Tuning a nanobody against ribosomal protein bL21

The starting design is a 124-residue nanobody that sets all three CDR loops against strands and loops of its target, large ribosomal subunit protein bL21 from Myxococcus xanthus. Every structure and binding outcome here is computed, and none is measured.

Target sequence: MYAVIRTGGKQYRVAEGDVVRIEKIAGDVGAEVTFTEILLVGGSESPKVGQPTVAGAKVVGKVLAQDKHRRVLHFRKEKEGWTRRRGHRQPYTEVKVTSIAG

Starting nanobody: EVQLVESGGGVVQPGGSLRLSCAASGFMSNLLVVYWYRQAAGIERELIASILGEYHPDYVDSVKGRFTISRDNSENTMYLQMNSLRAEDTGLYYCAANKDFYGSYPEEEEIDYWGQGTLVTVSS

Folding the sequences together gives this model.
């Protein structure tokens, strides 16, 4: 069984016990986090497909780390043209998936 | 077995629009995710859009805001509405589909079904 969550504008396929790196969210290391925007619960003969989300489904995880990716070159378009790259490391949150309810 | 057949390709001027269709021979509701790929001459085939179920589209940056992916499970058909077409959009467009979700950007080996492609030419 797996779930597809949407967080930080991105979709992640997760299963219980997985360690995933997602767009940074609030929370100290060790904190419990709950994801309720569940797009799909799959990996069975009867998958639940969100319309737009799967009602009553949630994914619970534990924050393992609040780190930054390696240096990443970014180009961002602005009103008056392209802004020069912003050379910041991309923040992420590392989460261990502890349960999937759906 | 599911068979996918694309249609709606053709020649269009820059700034124009086309709507591609992809008909499925099986029950489309068994396909959790649908994709559109394109291949320009001399380049590897690239993913441009996906839709998970009927509600969760995703797009690569080069088409975001110009293309709209959709599906109609009751008609066993999926669509790509292409607006504001540019010369670089020229290529062979493939629909693809999976019974399971491996991500918005699957490896081509993870695709369960491929169509044959329909040609789109954007020329001035």
């Amino acid at each position: 069984m797996y779930a597809v969550i949407r967080t930080g504008g991105k979709q992640y396929r997760v299963a219980e016990g997985d360690v995933v790196r997602i767009e940074k969210i609030a929370g100290d290391v060790g904190a419990e986090v709950t994801f309720t925007e569940i797009l799909l619960v799959g990996g069975s003969e009867s998958p639940k497909v969100g319309q737009p989300t799967v009602a009553g489904a949630k994914v619970v995880g534990k924050v393992l780390a609040q780190d930054k990716h390696r240096r990443v070159l970014h180009f961002r378009k602005e009103k008056e043209g392209w802004t020069r790259r912003r050379g910041h490391r991309q923040p992420y949150t590392e989460v261990k998936v502890t349960s999937i309810a759906g | 077995e599911v068979q996918l057949v694309e249609s709606g390709g053709g020649v269009v001027q820059p700034g124009g629009s086309l709507r591609l269709s992809c008909a499925a021979s099986g029950f489309m509701s068994n396909l959790l995710v649908v994709y559109w790929y394109r291949q320009a001459a001399g380049i590897e085939r690239e993913l441009i859009a996906s839709i998970l179920g009927e509600y969760h589209p995703d797009y690569v940056d080069s088409v975001k805001g110009r293309f709209t992916i959709s599906r109609d499970n009751s008609e066993n058909t999926m669509y790509l509405q292409m607006n504001s077409l540019r010369a670089e959009d020229t290529g062979l467009y493939y629909c693809a589909a999976n019974k399971d979700f491996y991500g918005s950007y699957p490896e081509e080996e993870e695709i369960d079904y491929w169509g044959q492609g329909t040609l789109v030419t954007v020329s001035s």

Numbering is sequential along each chain and follows no antibody scheme. In CDR1, Leu32 rests on target Leu40 and Pro47. In CDR2, Leu52 covers target Val4, Leu39 and Leu40, while Tyr55 and His56 gather around target Pro52. In CDR3, Asp100, the Phe101 backbone and Ser104 supply hydrogen bonds to a patch formed by target Tyr2, Gln11 and Arg13.

Each mutant is made from, and compared with, the template: the best design so far. Mutations always refer to the nanobody.

1. Problem: Is predicted binding preserved, improved or reduced after changing aspartate 58 to lysine? Solution: Preserved. Asp58 in CDR2 has no steady partner, whereas the longer lysine reaches target Gln11. The added contact brings no clear advantage, so the starting design remains the template.

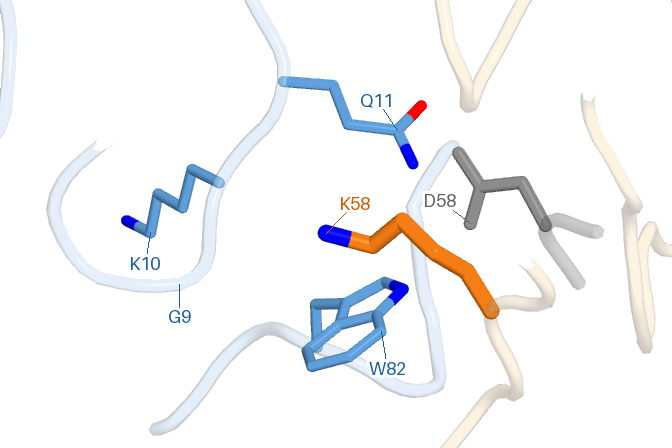
Aspartate 58 to lysine, with the old side chain gray, the new one orange, and target Gly9, Lys10, Gln11 and Trp82 blue. Each close-up shows one of several predicted models, with close polar atoms joined by dashes; only those that persist from model to model count as bonds in the text.

2. Problem: Is the mutant combining leucine 32 to asparagine, phenylalanine 101 to methionine and serine 104 to lysine predicted to bind worse than the template? Solution: Yes, worse. In the template, Leu32 meets target Leu40 and Pro47, Phe101 lies on target Val4, and Ser104 hydrogen-bonds to target Gln11. The mutant cannot be placed reliably. Polar asparagine may suit the hydrophobic patch poorly, but any of the mutations could be responsible.

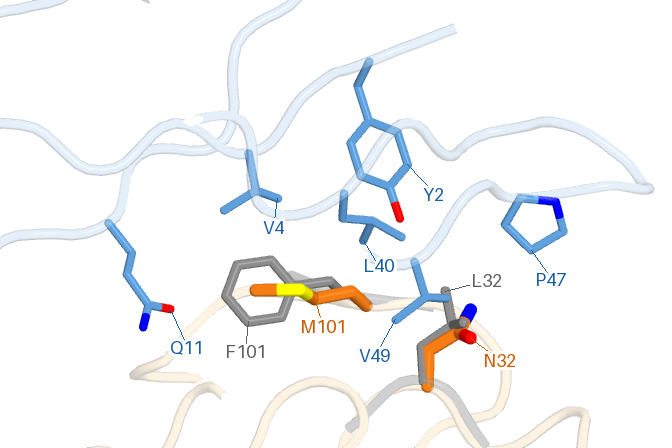
Phenylalanine 101 to methionine and leucine 32 to asparagine, overlaid on the template's pose near target Tyr2, Val4, Leu40 and Pro47.

3. Problem: If we change serine 29 to alanine, histidine 56 to phenylalanine and glutamate 107 to aspartate, do we lose affinity? Solution: Yes, predicted affinity falls. Ser29 and Glu107 make no steady target contact, but His56 lies against target Leu39 and Pro52 and hydrogen-bonds to target Arg6 and the Pro52 backbone. Phenylalanine's ring cannot form those bonds, making it the likeliest cause, though the mutant's placement is uncertain.

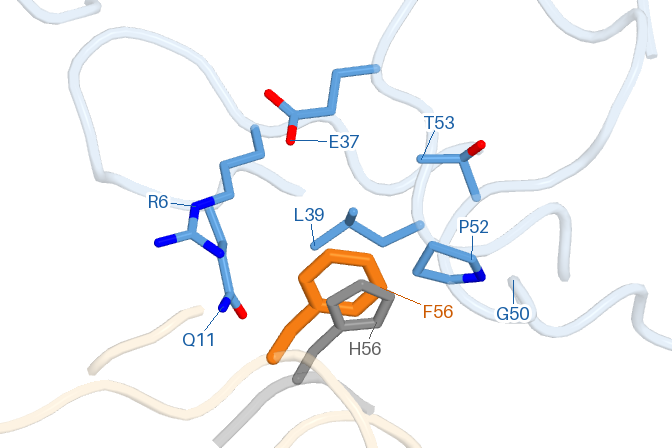
Histidine 56 to phenylalanine, near target Arg6, Leu39 and Pro52.

4. Problem: Where does the mutant with leucine 32 to alanine, leucine 52 to tryptophan and phenylalanine 101 to glutamate land relative to the template? Solution: Below it in predicted binding. The original residues together cover target Val4, Leu39, Leu40 and Pro47, and no dependable arrangement emerges without them. Shrinking one, enlarging another and charging the third plausibly spoils this hydrophobic fit, although their effects cannot be separated.

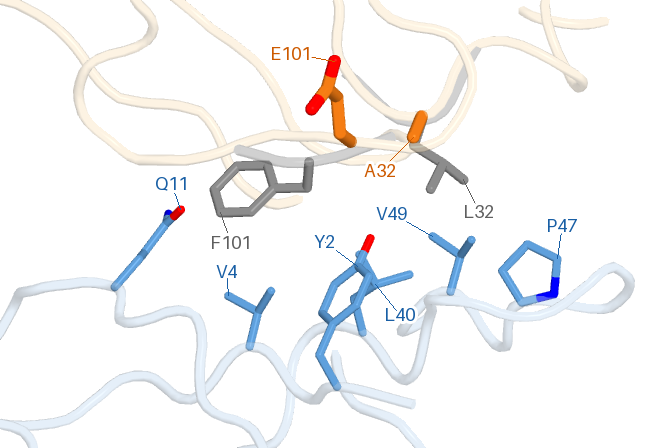
Phenylalanine 101 to glutamate and leucine 32 to alanine, overlaid on the template's pose near target Tyr2, Val4, Leu40 and Pro47.

5. Problem: Would changing aspartate 100 to isoleucine hurt the nanobody's grip? Solution: Yes, it is expected to weaken binding. Asp100 both leans on target Tyr2 and hydrogen-bonds to it. Isoleucine has no polar side-chain atoms, and the mutant finds no convincing position, suggesting that this bond helps anchor CDR3.

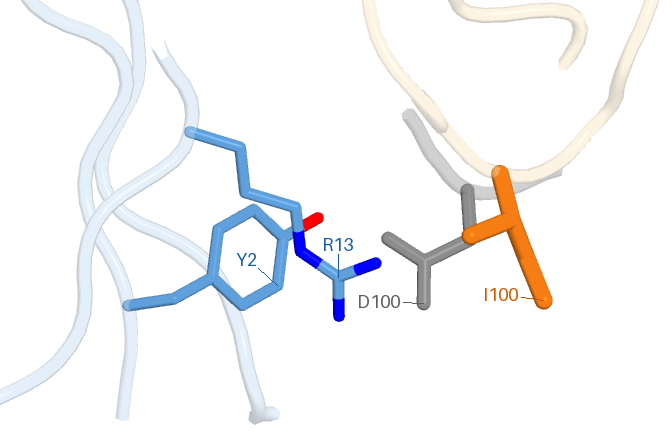
Aspartate 100 to isoleucine, beside target Tyr2 and Arg13.

6. Problem: Does the proline 57 to histidine mutant retain less affinity than the template? Solution: Yes, it is predicted to retain less. Pro57 only grazes target Gln11, and the mutant's binding mode is unresolved, so contacts do not explain the loss. Proline's rigid ring may hold neighbouring Tyr55 and His56 in place.

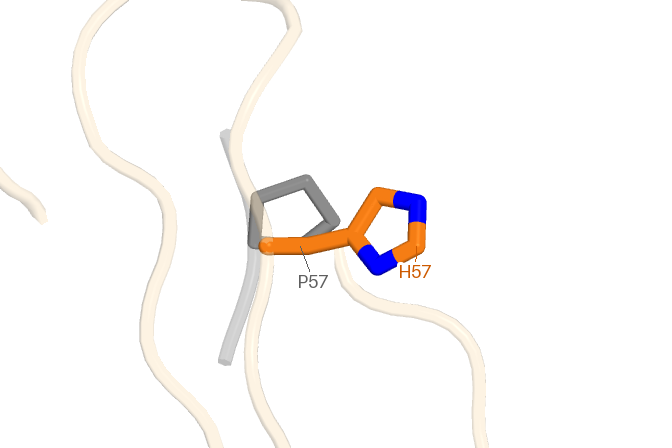
Proline 57 to histidine, with no target residue near enough to draw.

7. Problem: Is modelled binding preserved, improved or reduced after changing histidine 56 to tyrosine? Solution: Reduced. The model no longer settles on a trustworthy complex. Tyrosine can form hydrogen bonds, but it is longer and probably cannot reproduce histidine's geometry between target Arg6 and the Pro52 backbone.

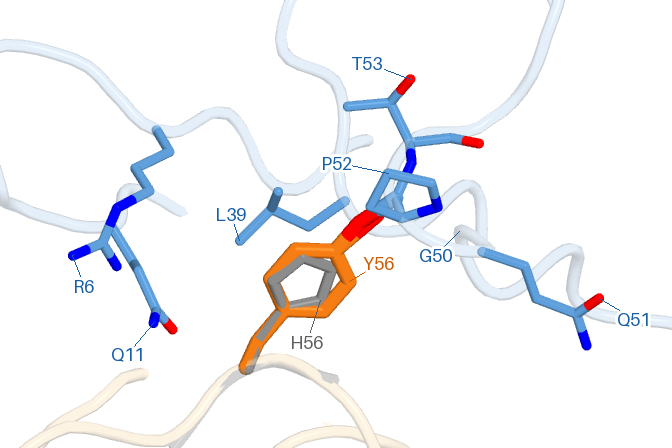
Histidine 56 to tyrosine, near target Arg6, Leu39 and Pro52.

8. Problem: Is the glycine 53 to aspartate mutant worse at binding than the template? Solution: Yes, it is predicted to be worse. Gly53 just brushes target Val49, and the mutant has no well-defined placement. A charged side chain may be unwelcome beside that valine, or CDR2 may need glycine's backbone freedom.

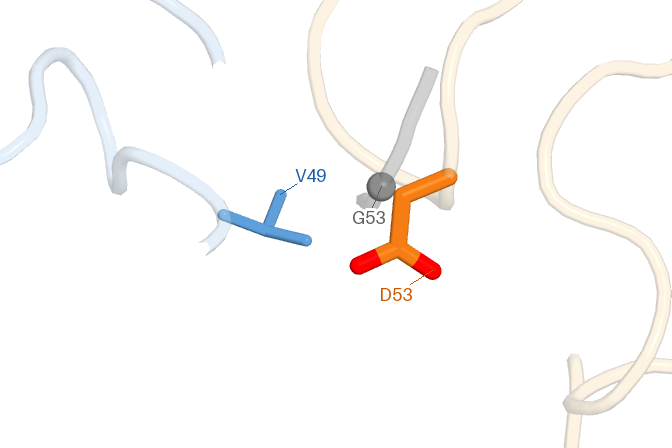
Glycine 53 to aspartate, beside target Val49.

9. Problem: If we change leucine 32 to valine, do we lose affinity? Solution: No, predicted affinity rises greatly. Valine keeps leucine's contacts with target Leu40 and Pro47, while nanobody Tyr102 gains a contact with target Arg13. The shorter hydrophobic side chain may let CDR3 seat more comfortably. The Val32 mutant becomes the template.

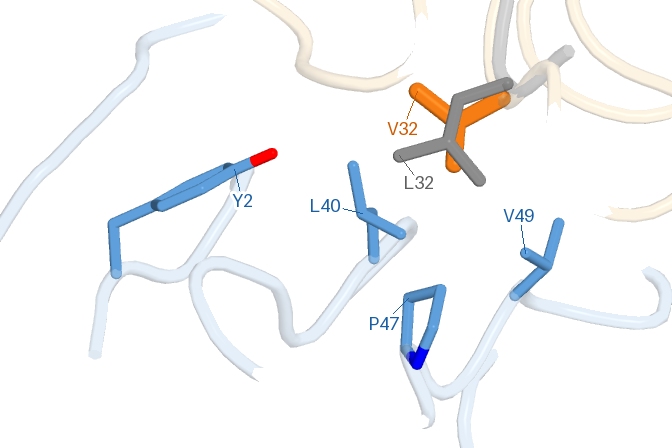
Leucine 32 to valine, near target Tyr2, Leu40, Pro47 and Val49.

10. Problem: Where does the mutant with valine 32 to leucine, histidine 56 to tyrosine and tyrosine 102 to lysine land relative to the template? Solution: Far below it in predicted binding. It reverses the valine gain and repeats an unfavorable replacement beside target Leu39 and Pro52. It also puts a positive charge where Tyr102 meets target Arg13. Repulsion is plausible, but without a reliable complex, lysine's share is unknown.

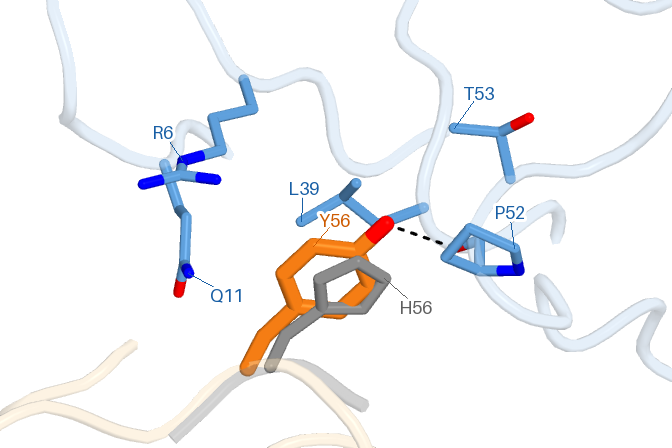
Histidine 56 to tyrosine, with target Arg6, Gln11, Leu39 and Pro52.

11. Problem: Would changing valine 32 to leucine, tyrosine 55 to arginine and aspartate 100 to threonine hurt the grip? Solution: Yes, modelled binding weakens sharply. In the template, Val32 meets target Leu40 and Pro47, Tyr55 lies on target Gln51 and Pro52, and Asp100 hydrogen-bonds to target Tyr2. With every CDR altered, the mutant's position is uncertain. Restoring leucine could alone account for much of the loss.

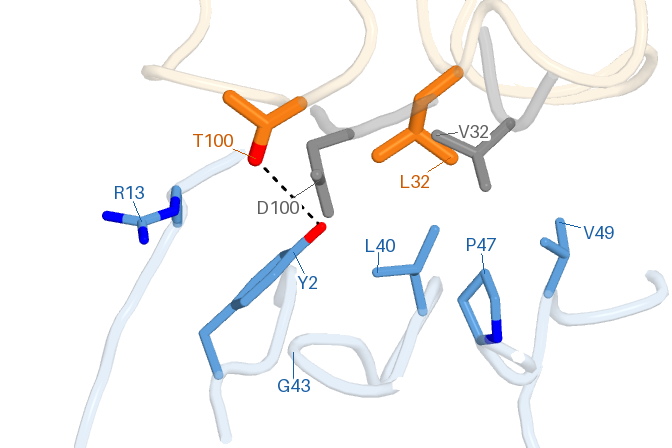
Valine 32 to leucine and aspartate 100 to threonine, near target Tyr2, Arg13, Leu40 and Pro47.

12. Problem: Does the serine 104 to glutamate mutant retain less affinity than the template? Solution: No, its computed affinity is about the same. In the Val32 template, Ser104 only skims target Gln11, and glutamate does likewise. The mutation is not kept.

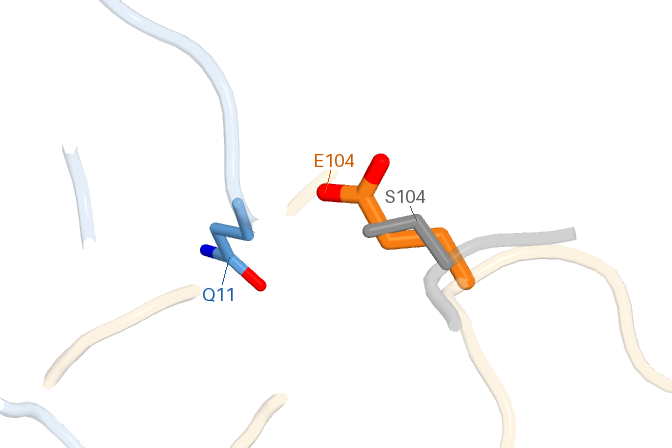
Serine 104 to glutamate, beside target Gln11.

13. Problem: Is predicted binding preserved, improved or reduced after changing valine 32 to phenylalanine? Solution: Greatly reduced. The ring keeps contact with target Leu40 and Pro47 and adds Val49, but nanobody Tyr102 loses target Arg13. Bulk here may prop CDR3 away, so extra contact at one position need not help the whole interface.

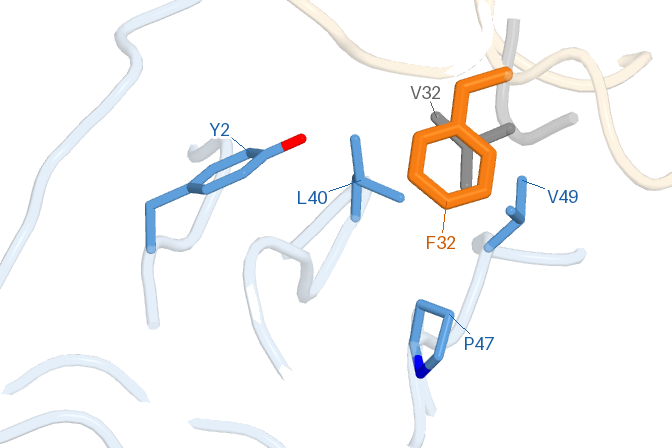
Valine 32 to phenylalanine, near target Leu40, Pro47 and Val49.

14. Problem: Is the mutant combining serine 29 to alanine, aspartate 58 to lysine and serine 104 to glutamate worse at binding than the template? Solution: No, it is predicted to be far better. Position 58, previously unengaged, now hydrogen-bonds to the backbone of target Gly9. Glu104 replaces a glancing touch with packing against target Lys10 and Gln11 and a hydrogen bond to the Gln11 backbone. Position 29 still has no steady partner. Lys58 and Glu104 are each neutral in earlier mutants, so the mutations may cooperate. All three enter the template.

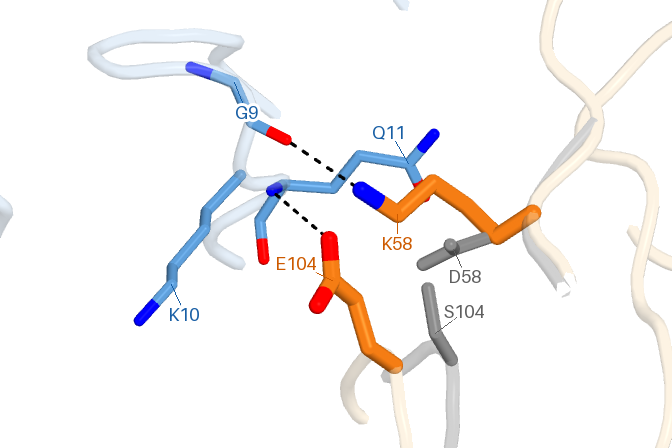
Serine 104 to glutamate and aspartate 58 to lysine, beside target Gly9, Lys10 and Gln11.

15. Problem: If we change tyrosine 55 to isoleucine, do we lose affinity? Solution: Yes, predicted affinity falls steeply. Both side chains touch target Gln51 and Pro52, so the contacts alone do not explain it. A flat aromatic ring often stacks well on proline, which branched isoleucine may fail to imitate.

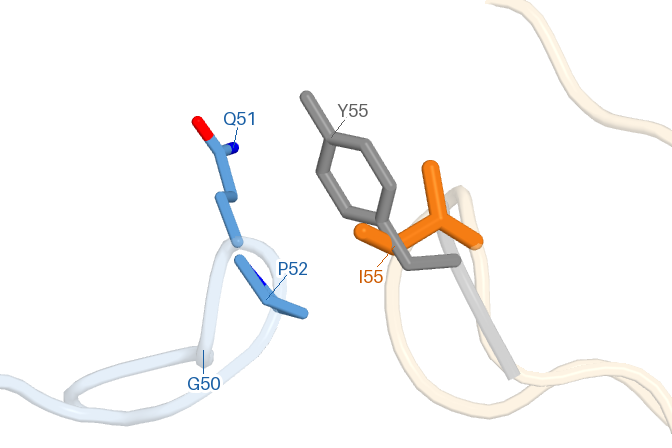
Tyrosine 55 to isoleucine, beside target Gly50, Gln51 and Pro52.

16. Problem: Where does the glutamate 104 to glutamine mutant land relative to the template? Solution: Far below it in modelled binding. Glutamine gives up target Lys10 and the backbone hydrogen bond, merely brushing target Gln11, which nanobody Phe101 also stops contacting. Because the side chains are similar in size, the negative charge probably matters, perhaps by attracting target Lys10 and accepting the hydrogen bond more strongly.

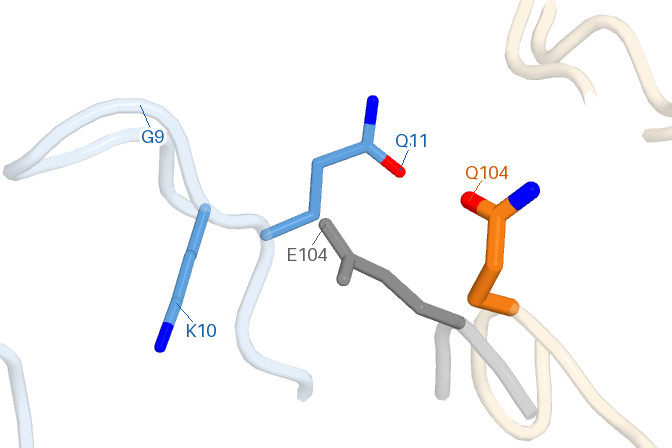
Glutamate 104 to glutamine, beside target Gly9, Lys10 and Gln11.

The best design is mutant 14, carrying Ala29, Val32, Lys58 and Glu104. It is predicted to bind far better than the start, and its interface is modelled with confidence.

Final nanobody: EVQLVESGGGVVQPGGSLRLSCAASGFMANLVVVYWYRQAAGIERELIASILGEYHPKYVDSVKGRFTISRDNSENTMYLQMNSLRAEDTGLYYCAANKDFYGEYPEEEEIDYWGQGTLVTVSS

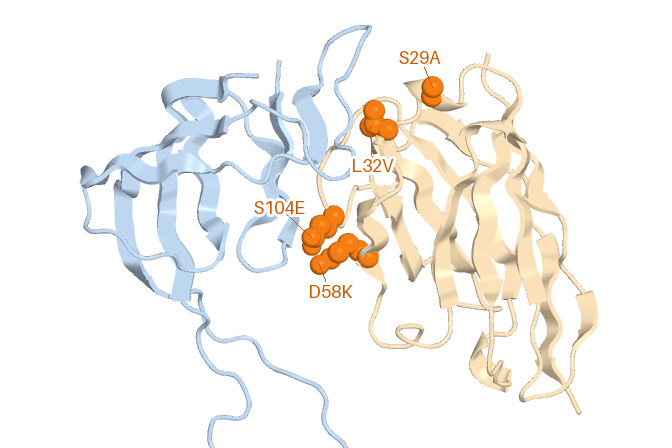
The final complex, with the target pale blue, the nanobody pale orange and side chains that differ from the start as orange spheres.

For this target, the predictions favor snug hydrophobic packing supported by well-placed hydrogen bonds. Compact valine at position 32 suits target Leu40 and Pro47. Leu52 covers target Val4 and Leu39, Phe101 meets target Val4 and Gln11, and Tyr102 lies on target Arg13, though none of these three is mutated alone. Around target Pro52, the preference is for aromatic Tyr55 and hydrogen-bonding His56, which also reaches target Arg6. Acidic Asp100 serves target Tyr2, while Lys58 and Glu104, introduced alongside Ala29, engage the target from Gly9 to Gln11.

The predictions disfavor bulk at position 32, isoleucine at 55, larger rings at 56, loss of the acid at 100 or 104, and disturbing Gly53 or Pro57, which may shape CDR2. They also suggest that mutations that look neutral alone can be worth trying together.